# Shaping a nanobody against a chelicerate NAD(P)-binding protein

The target is an NAD(P)-binding domain-containing protein from Chelicerata, possibly a single domain of it.

Target sequence: MSSIKKIVIFGATGNTGLATVAKAIAQGFEVTAFVRDQTKLPDDLKVASVVVGDVTNADDVDKAVQGQDAVVVVLGTRTNLGPTTVMSDGTRNIVESMKKHGIKRISVCLSAFLFWKPDAIPPPVINVHEDHLRMETIIKESGLDWVILCPPHIDNADGKGEYKLVKEQGAGPKISKHDLGDALLKVLNTDEWLHTRVGMGY

Starting nanobody: EVQLVESGGGLVQPGGSLRLSCVGSGRTGSINTDGWYRQAPGQEPEFLARIDSSGDIKYADSVKGRFTISRDLAKSTVYLQMDYLKPEDTAVYYCNAFDPGQVNFAWGQGTQVTVSS

Predicted structure:
Amino acid sequence: MSSIKKIVIFGATGNTGLATVAKAIAQGFEVTAFVRDQTKLPDDLKVASVVVGDVTNADDVDKAVQGQDAVVVVLGTRTNLGPTTVMSDGTRNIVESMKKHGIKRISVCLSAFLFWKPDAIPPPVINVHEDHLRMETIIKESGLDWVILCPPHIDNADGKGEYKLVKEQGAGPKISKHDLGDALLKVLNTDEWLHTRVGMGY
Amino acid sequence: EVQLVESGGGLVQPGGSLRLSCVGSGRTGSINTDGWYRQAPGQEPEFLARIDSSGDIKYADSVKGRFTISRDLAKSTVYLQMDYLKPEDTAVYYCNAFDPGQVNFAWGQGTQVTVSS
């Protein structure tokens, strides 16, 4: 197994994305942050590289993926809960670029809602959930060395430094963004979780 | 951000009743979609009931007729009245809220309900 040193993080300026970037720097990764707006990266986050672009633009994605050891995907829609394919379109571009450049390792943040029965999905998030289902299909069919992280409610609390990871089921009602960021990185350095959906929580 | 605290759980005999409360804080004044879920050990959360921002209510088939959701907007509180409790109702009960003003979900920490026979 090759050592994972260089990573690109998509969704780097989202709430979880920023926490993941911070964890990655602290753990010694060479981080490329893919951002739509570079001014949303705090100056005190000393990433190795910044790629400014749109995840739905295949050429922008390709610039960011080339030369990386692994990819971390933490895409979101922020406050937009309407119908969307932005996350799945971006994921398709990421997967195609990874295949093109022979890069196999990817961790993707989706949701514990993937474990829930369809009628339990809260109506306000159904459109985001449907785009997560499209992302899951793209990732599972990619042929990559993927791990899908399925967090419960993500809060802004300080990380506890200890959390559960469980294959194919939920593991608690919430997790801090900092511990989720740690989990997204942790799964890159082991084969234990390959090709599984990983629940987490306290 | 919205924060939720459940209370009212406890130990009850089969056939008994409990009323759960979910007190919220940090709301923006928007009327939320509020719901109740439960999780038994080793199982995924089960949807029980919700009341949306328009006041429309939905129940899971497993609890329809036994559980009643209500809310008091002035107290920022959502209730789950649980009647005719059975041992299979034993679980940790969670409330959640979606605040459309913040576009934000919140979950409580849960309250244990144990129905012993």
């Amino acid at each position: 197994m090759s050592s994972i040193k260089k990573i690109v993080i998509f969704g780097a300026t989202g709430n979880t994305g920023l926490a993941t970037v911070a964890k990655a720097i602290a753990q010694g990764f060479e981080v490329t942050a893919f951002v739509r707006d570079q001014t949303k990266l705090p100056d005190d986050l000393k990433v190795a590289s910044v790629v400014v672009g749109d995840v739905t633009n295949a050429d922008d994605v390709d610039k960011a993926v080339q030369g990386q050891d692994a990819v971390v995907v933490v895409l979101g829609t922020r406050t937009n809960l309407g119908p969307t394919t932005v996350m799945s379109d971006g994921t398709r571009n990421i997967v195609e670029s990874m295949k093109k450049h022979g890069i196999k390792r990817i961790s993707v943040c989706l949701s514990a809602f993937l474990f829930w029965k369809p009628d339990a999905i809260p109506p306000p998030v159904i459109n985001v959930h449907e785009d997560h289902l499209r992302m899951e299909t793209i990732i599972k069919e990619s042929g990559l060395d993927w791990v899908i992280l399925c967090p419960p409610h993500i809060d802004n609390a300080d990380g506890k430094g200890e959390y559960k990871l469980v294959k194919e089921q939920g593991a608690g009602p919430k997790i801090s963004k900092h511990d989720l960021g740690d989990a997204l990185l942790k799964v890159l350095n082991t084969d234990e979780w390959l090709h599984t959906r990983v629940g987490m929580g306290y | 951000e919205v924060q939720l605290v459940e209370s009212g759980g406890g130990l009850v005999q089969p056939g008994g009743s409990l009323r759960l409360s979910c007190v919220g804080s940090g709301r923006t004044g928007s009327i939320n979609t509020d719901g109740w879920y439960r999780q038994a050990p080793g199982q995924e959360p089960e949807f029980l009931a919700r009341i949306d921002s328009s006041g429309d209510i939905k129940y899971a088939d497993s609890v329809k007729g036994r559980f009643t959701i209500s809310r008091d907007l002035a107290k920022s509180t959502v209730y789950l009245q649980m009647d005719y409790l059975k041992p299979e109702d034993t679980a940790v009960y969670y409330c959640n809220a979606f605040d459309p003003g913040q576009v934000n979900f919140a979950w409580g920490q849960g309250t244990q309900v144990t129905v012993s026979s």

The site on the target spans Thr79 and Leu81, a stretch from Phe113 to Val125, His153, and a loop around Gly170. Numbering runs sequentially along each chain, without an antibody scheme. Every structure and every effect on binding here is computed, and none is measured.

Each step mutates the best design so far, initially the starting nanobody, which has no reliably predicted pose. Mutated residues are always the binder's.

## The binder's CDR loops

Q: Step 1 changes Arg50 to Asn in CDR2 and Phe98 to Tyr in CDR3, neither with known contacts. How does this alter the predicted interaction?

A: It is diminished. The pose remains uncertain, so contacts cannot explain why.

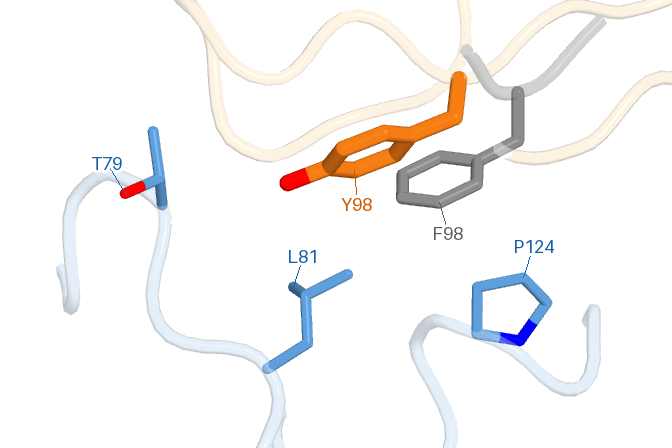
Phe98 to Tyr near target Thr79, Leu81 and Pro124, with old side chains gray, new ones orange and target residues blue. Dashes in these pictures mark polar contacts in a single prediction; some don't hold up in repeat predictions, and the text doesn't count them.

Q: Step 2 changes Thr33 to Ser in CDR1 and Phe105 to Arg in CDR3, again without known contacts. Is this bad news for predicted binding?

A: Yes, it is bad news. Both mutations make the loops more polar, but with no dependable pose, neither can be blamed.

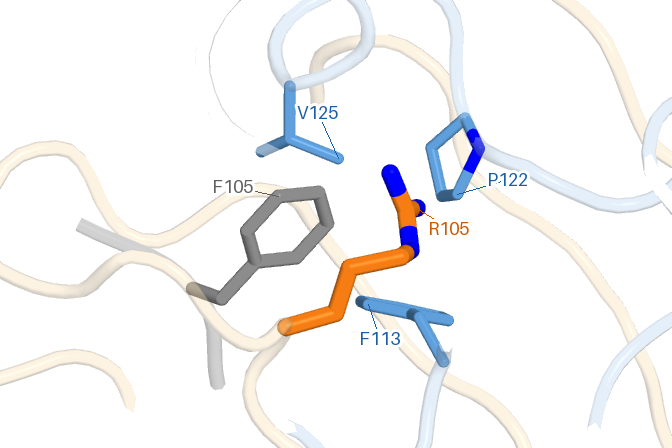
Phe105 to Arg near target Phe113, Pro122 and Val125.

Q: Step 3 changes Phe98 to Leu and Phe105 to Leu, whose partners are still unknown. Is the variant a predicted downgrade?

A: Yes, a downgrade. Trading both rings for smaller hydrophobic groups leaves the pose unsettled, and the starting design stays.

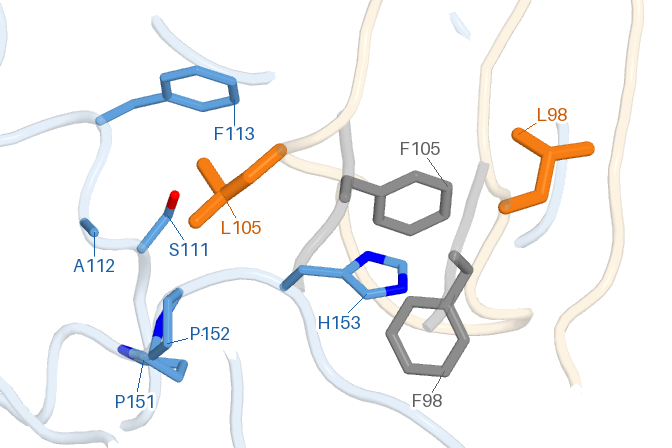
Phe98 to Leu and Phe105 to Leu near target Phe113 and His153, with the old binder laid onto the new pose.

Q: Step 4 changes only Thr33 to Leu, at a position with no established partner. Does this damage the modelled interface?

A: No, it is predicted to benefit binding, and Leu33 is kept. A credible pose emerges, with Leu33 against target Pro124. Proline rings offer nonpolar surface, which leucine probably covers better than the shorter, polar threonine.

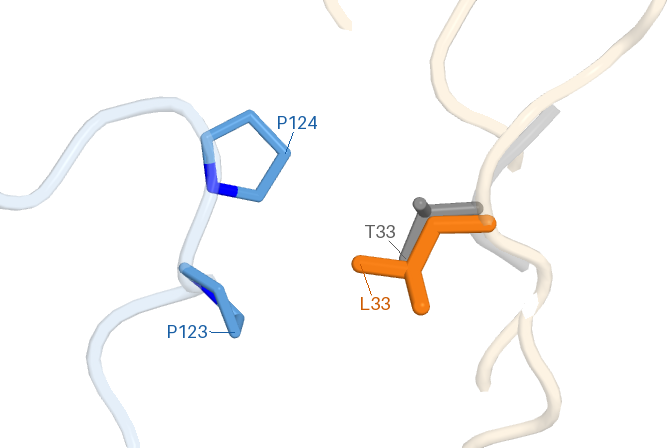
Thr33 to Leu beside target Pro123 and Pro124.

## Around the target's prolines and Leu81

Q: Step 5 changes Arg50 to Val. The arginine rests against target Pro123. What happens to the predicted interaction?

A: It is greatly diminished, and the pose becomes unreliable. Arginine's long side chain can lie along a proline ring while its charged tip stays in water. Valine probably lacks the reach.

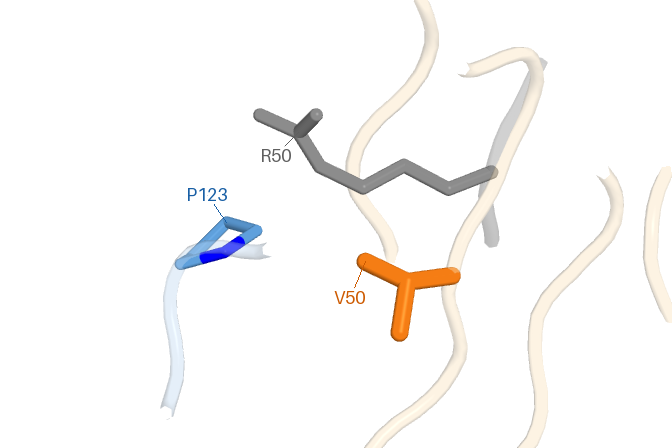
Arg50 to Val beside target Pro123.

Q: Step 6 changes Asn32 to Thr, Gln102 to Glu, Val103 to Lys and Phe105 to Leu. The first two have no lasting contacts. Val103 touches target Thr79 and Leu81, and Phe105 touches target Pro122, Pro124 and Val125. Is this bad news for predicted binding?

A: No, it is good news, and all four are kept. Thr32 and Glu102 find no stable partners, while Lys103 moves to target Asn80. Leu105 holds target Pro122 and Val125, and Leu33 gains target Pro123. The loops may settle better around the prolines, though no single mutation can take the credit.

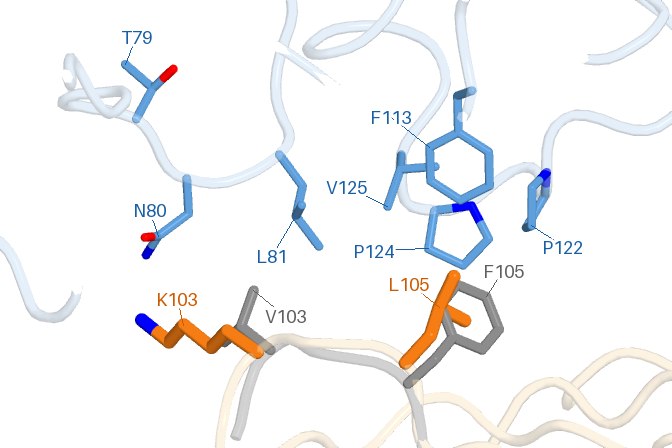
Val103 to Lys and Phe105 to Leu near target Thr79, Asn80, Leu81, Pro122 and Val125.

Q: Step 7 changes Leu33 to Met, Arg50 to Phe, Lys103 to Tyr and Leu105 to Thr. On the target, the old residues touch, respectively, Pro123 and Pro124; Pro123; Asn80; and Pro122 and Val125. Is this a predicted downgrade?

A: Yes, a large one, with no trustworthy pose left. Reshaping so much of the surface facing the prolines probably spoils the fit.

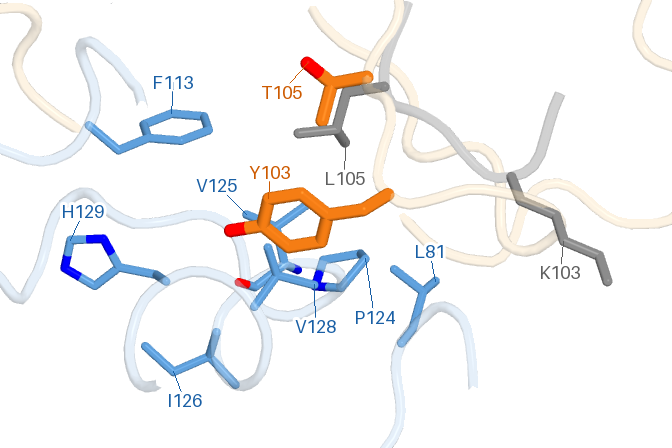
Lys103 to Tyr and Leu105 to Thr near target Leu81, Phe113 and Val125, with the variant laid onto the earlier pose.

Q: Step 8 changes Lys103 to Glu. The lysine lies against target Asn80. Does this damage the modelled interface?

A: No, predicted binding holds about level, and Lys103 stays. Glu103 touches target Thr79 instead. Tolerance of a charge reversal suggests that neither charge is specifically needed here.

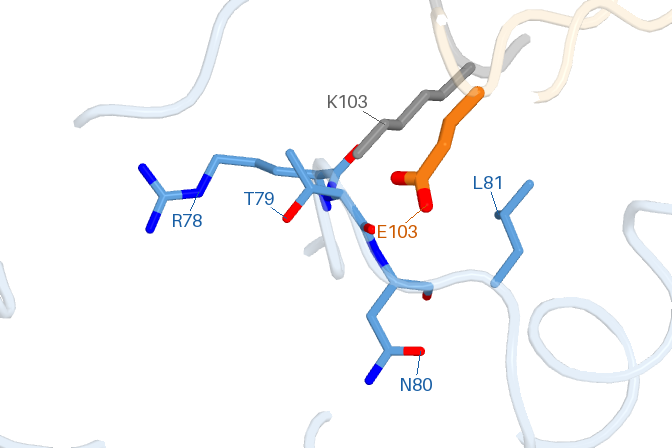
Lys103 to Glu near target Arg78, Thr79, Asn80 and Leu81.

Q: Step 9 changes Phe98 to Asn and Leu105 to Ile. Phe98 touches target Leu81 and Pro124, and Leu105 touches target Pro122 and Val125. How does the predicted interaction respond?

A: It is sharply diminished, and the pose is no longer dependable. Asparagine gives up a broad nonpolar face, while isoleucine branches closer to the backbone than leucine. Either could disturb the packing.

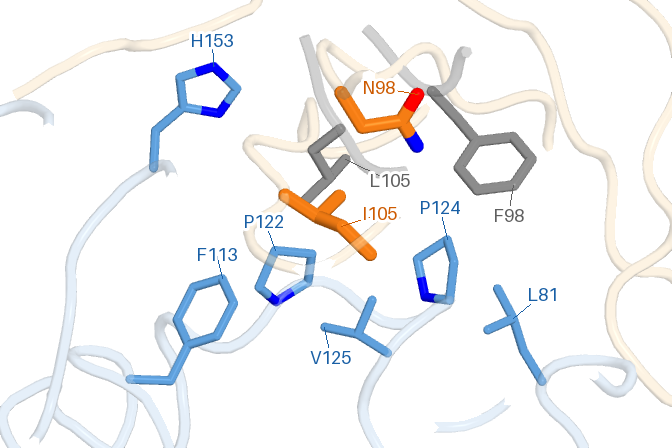
Phe98 to Asn and Leu105 to Ile near target Leu81, Pro122, Pro124 and Val125.

Q: Step 10 changes Asn96 to Ser in CDR3. The asparagine only grazes target Pro122. Is this bad news for predicted binding?

A: Yes, very bad news. Ser96 has no lasting contact, and Leu33 loses target Pro123, although Phe98 gains target Val125 and binder Glu1 hydrogen-bonds to target Asn156. These scattered shifts suggest that Asn96 helps position the loops.

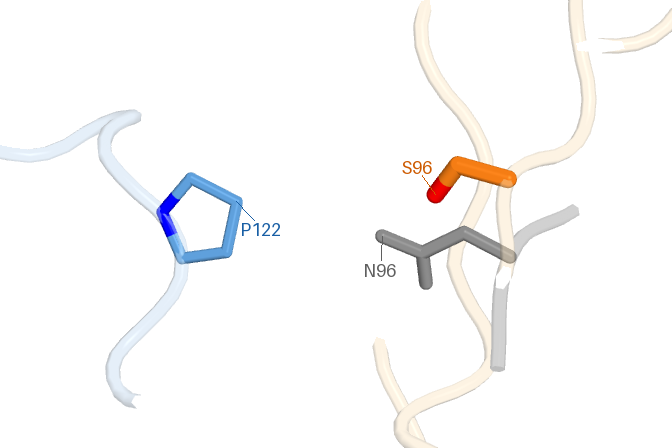
Asn96 to Ser beside target Pro122.

## Loop positions around the contact surface

Q: Step 11 changes Ser30 to Gly and Asp34 to Trp in CDR1. Neither consistently touches the target. Is this a predicted downgrade?

A: No, an upgrade, and both are kept. The new residues also lack stable contacts, and binder Tyr37 loses a hydrogen bond to the backbone of target Ala120. The contacts do not explain the gain, which may reflect loop shape.

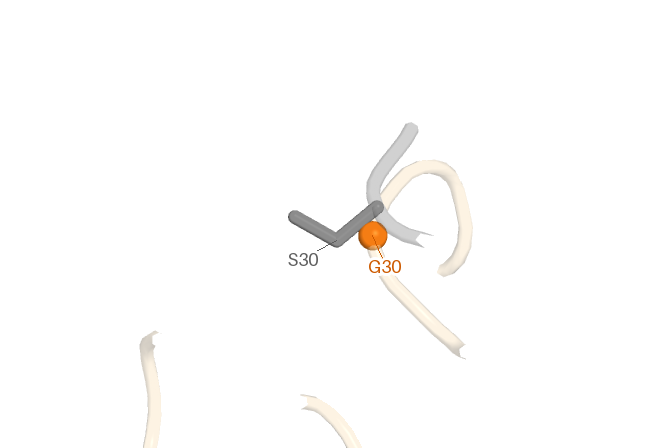
Ser30 to Gly, with no target residue close enough to draw.

Q: Step 12 changes Ser54 to Lys in CDR2 and Pro100 to Asp in CDR3, both without regular target partners. Does this damage the modelled interface?

A: No, binding is predicted to benefit, and both are kept. Neither gains a partner, but Lys103 picks up target Leu81 while Leu105 loses target Val125. Removing proline's backbone constraint may let CDR3 adjust, though that effect is not isolated.

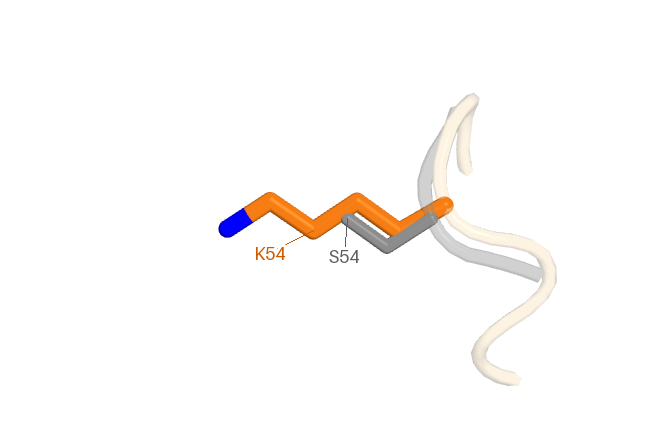
Ser54 to Lys, with no target residue close enough to draw.

Q: Step 13 changes Gly101 to Lys and Asn104 to Glu, CDR3 residues with no persistent target contact. How is the predicted interaction altered?

A: It is enhanced, and both are kept. The new side chains hold no stable contact either, but Leu105 regains target Val125. The benefit is plausibly indirect, through the shape of CDR3.

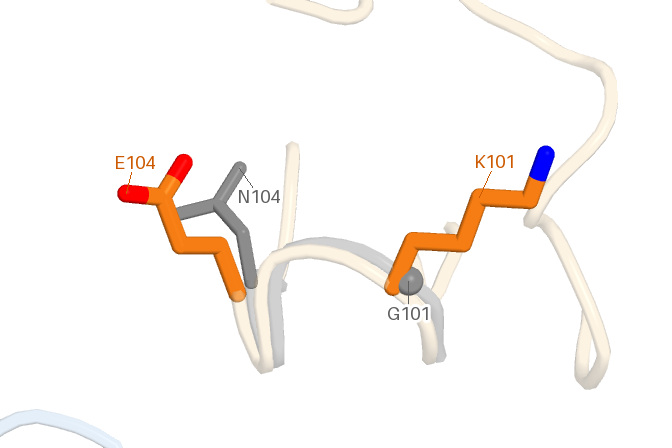
Gly101 to Lys and Asn104 to Glu, with no target residue close enough to draw.

## The face meeting target Leu81 and Pro122 to Val125

Q: Step 14 changes Arg50 to Tyr, Phe98 to Ile, Glu102 to Ser and Leu105 to Ile. On the target, Arg50 meets Pro123, Phe98 meets Leu81 and Pro124, Glu102 brushes Thr79, and Leu105 meets Pro122 and Val125. Is this bad news for predicted binding?

A: Yes, very bad news, and the pose becomes uncertain. Positions 98 and 105 stay hydrophobic, so shape may matter too, though the other mutations could be responsible.

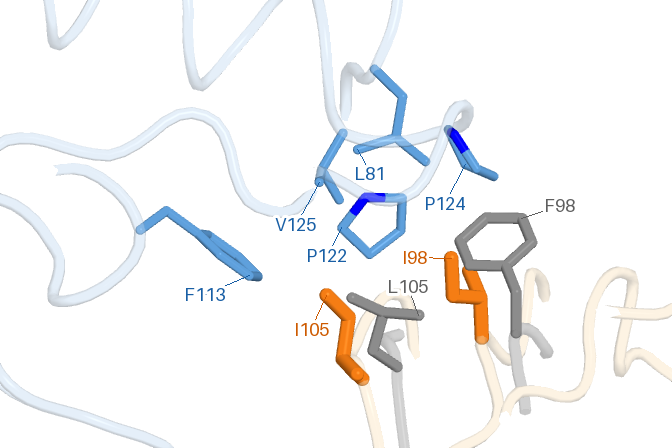
Phe98 to Ile and Leu105 to Ile near target Leu81, Pro122, Pro124 and Val125.

Q: Step 15 changes Leu33 to Ile and Phe98 to Ala. Both touch target Pro124, with Leu33 also on target Pro123 and Phe98 on target Leu81. Is this a predicted downgrade?

A: Yes, a steep one, without a reliable pose. Alanine removes the ring and isoleucine shifts the branch, probably uncovering target Pro124.

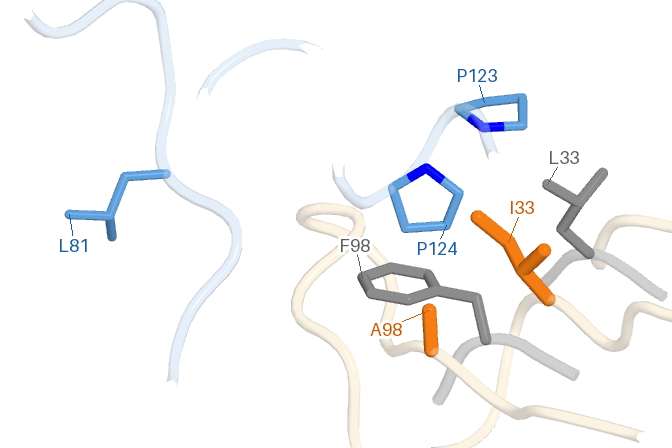
Leu33 to Ile and Phe98 to Ala near target Leu81, Pro123 and Pro124.

Q: Step 16 changes Leu33 to Phe, Arg50 to Leu, Phe98 to Leu and Leu105 to Asn. Together the old residues cover target Leu81 and Pro122 to Val125. Does this damage the modelled interface?

A: Yes, predicted binding suffers badly, and no firm pose remains. Added bulk at 33, less at 50 and 98, and polarity at 105 could each contribute.

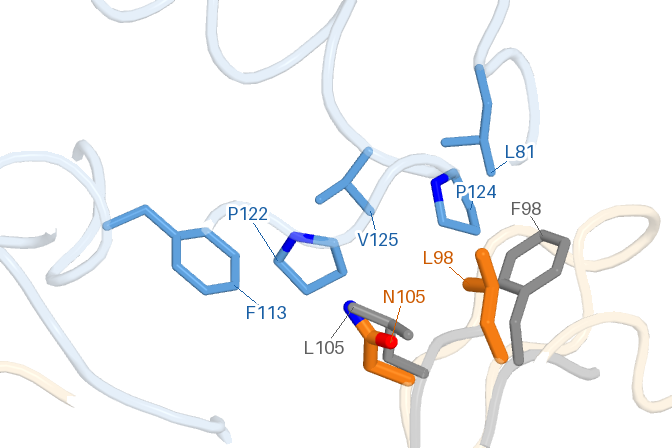
Phe98 to Leu and Leu105 to Asn near target Leu81, Pro122, Pro124 and Val125, with the variant laid onto the earlier pose.

Q: Step 17 changes Phe98 to Tyr and Leu105 to Tyr. Phe98 sits on target Leu81 and Pro124, and Leu105 on target Pro122 and Val125. What becomes of the predicted interaction?

A: It is greatly diminished. Tyr98 keeps only target Pro124, and Tyr105 only target Pro122. The added bulk and hydroxyl groups may fit poorly against the nonpolar residues left behind.

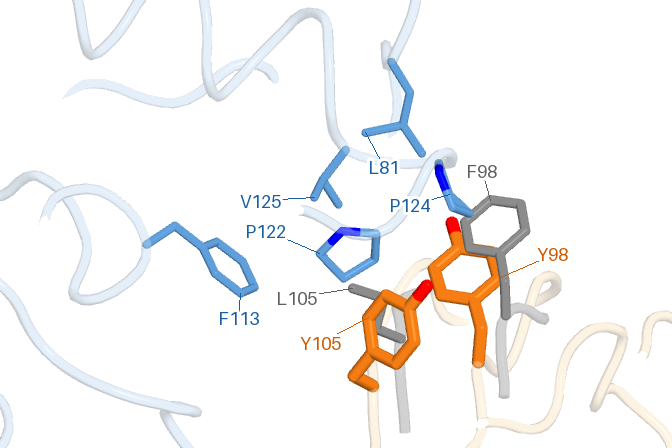
Phe98 to Tyr and Leu105 to Tyr near target Leu81, Pro122, Pro124 and Val125.

Q: Step 18 changes Phe98 to Ile and Lys103 to Ser. Both touch target Leu81, with Phe98 also on target Pro124 and Lys103 on target Thr79. Is this bad news for predicted binding?

A: Yes, very bad news, leaving the pose in doubt. Both replacements are shorter and may fail to reach target Leu81.

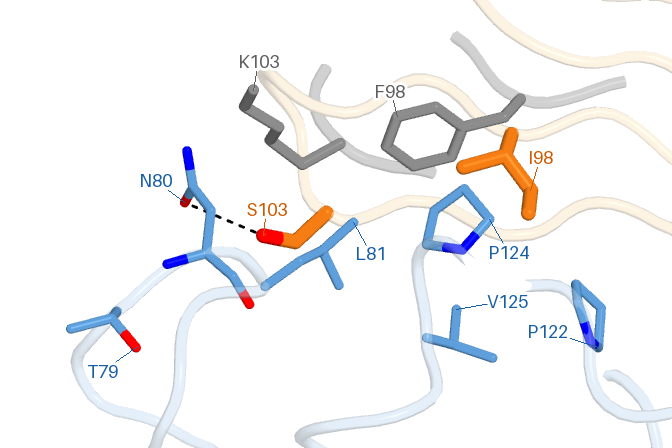
Phe98 to Ile and Lys103 to Ser near target Thr79, Leu81 and Pro124.

## The whole interface

The best design overall comes from step 13 and carries the mutations of steps 4, 6, 11, 12 and 13. Its interface is confidently modelled, and it is predicted to bind far better than the start.

Final sequence: EVQLVESGGGLVQPGGSLRLSCVGSGRTGGITLWGWYRQAPGQEPEFLARIDSKGDIKYADSVKGRFTISRDLAKSTVYLQMDYLKPEDTAVYYCNAFDDKEKELAWGQGTQVTVSS

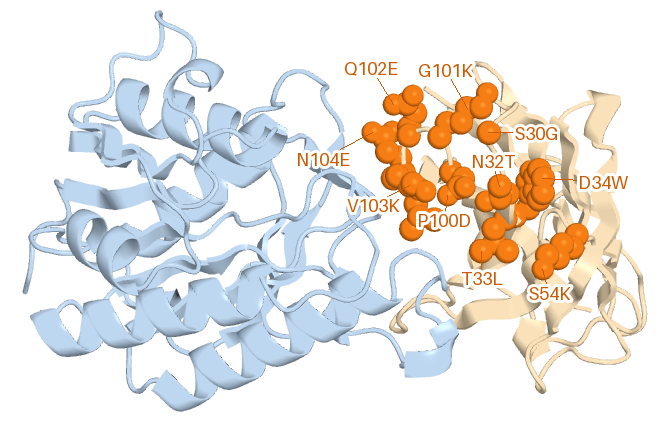
The final complex, with the target pale blue, the binder pale orange and side chains that differ from the start as orange spheres.

The binder's framework contributes too. Tyr37 and Pro45 meet target Trp116, Phe47 meets target Ala120, and Tyr94 meets target Pro173. Trp107 lies against target Trp116, Pro122 and His153, while Glu44 touches target Phe115 and hydrogen-bonds to the backbone of target Gly170. None of these binder positions is varied.

The predictions favor closely fitted, largely nonpolar cover over the target's Leu81 and Pro122 to Val125. On the binder, that means leucine at 33, the long arginine at 50, phenylalanine at 98 and leucine at 105, with Asn96 in support. The evidence is clearest for 33, 50 and 96, each tested alone. Every variant replacing Phe98 fares worse, but always alongside other mutations. Position 103 accepts a long side chain of either charge, and several loop positions outside the contacts accommodate charged residues.

The predictions argue against shortening Arg50 or Asn96, putting polar groups at 98 or 105, and assuming that one hydrophobic side chain can stand in for another against the target's prolines.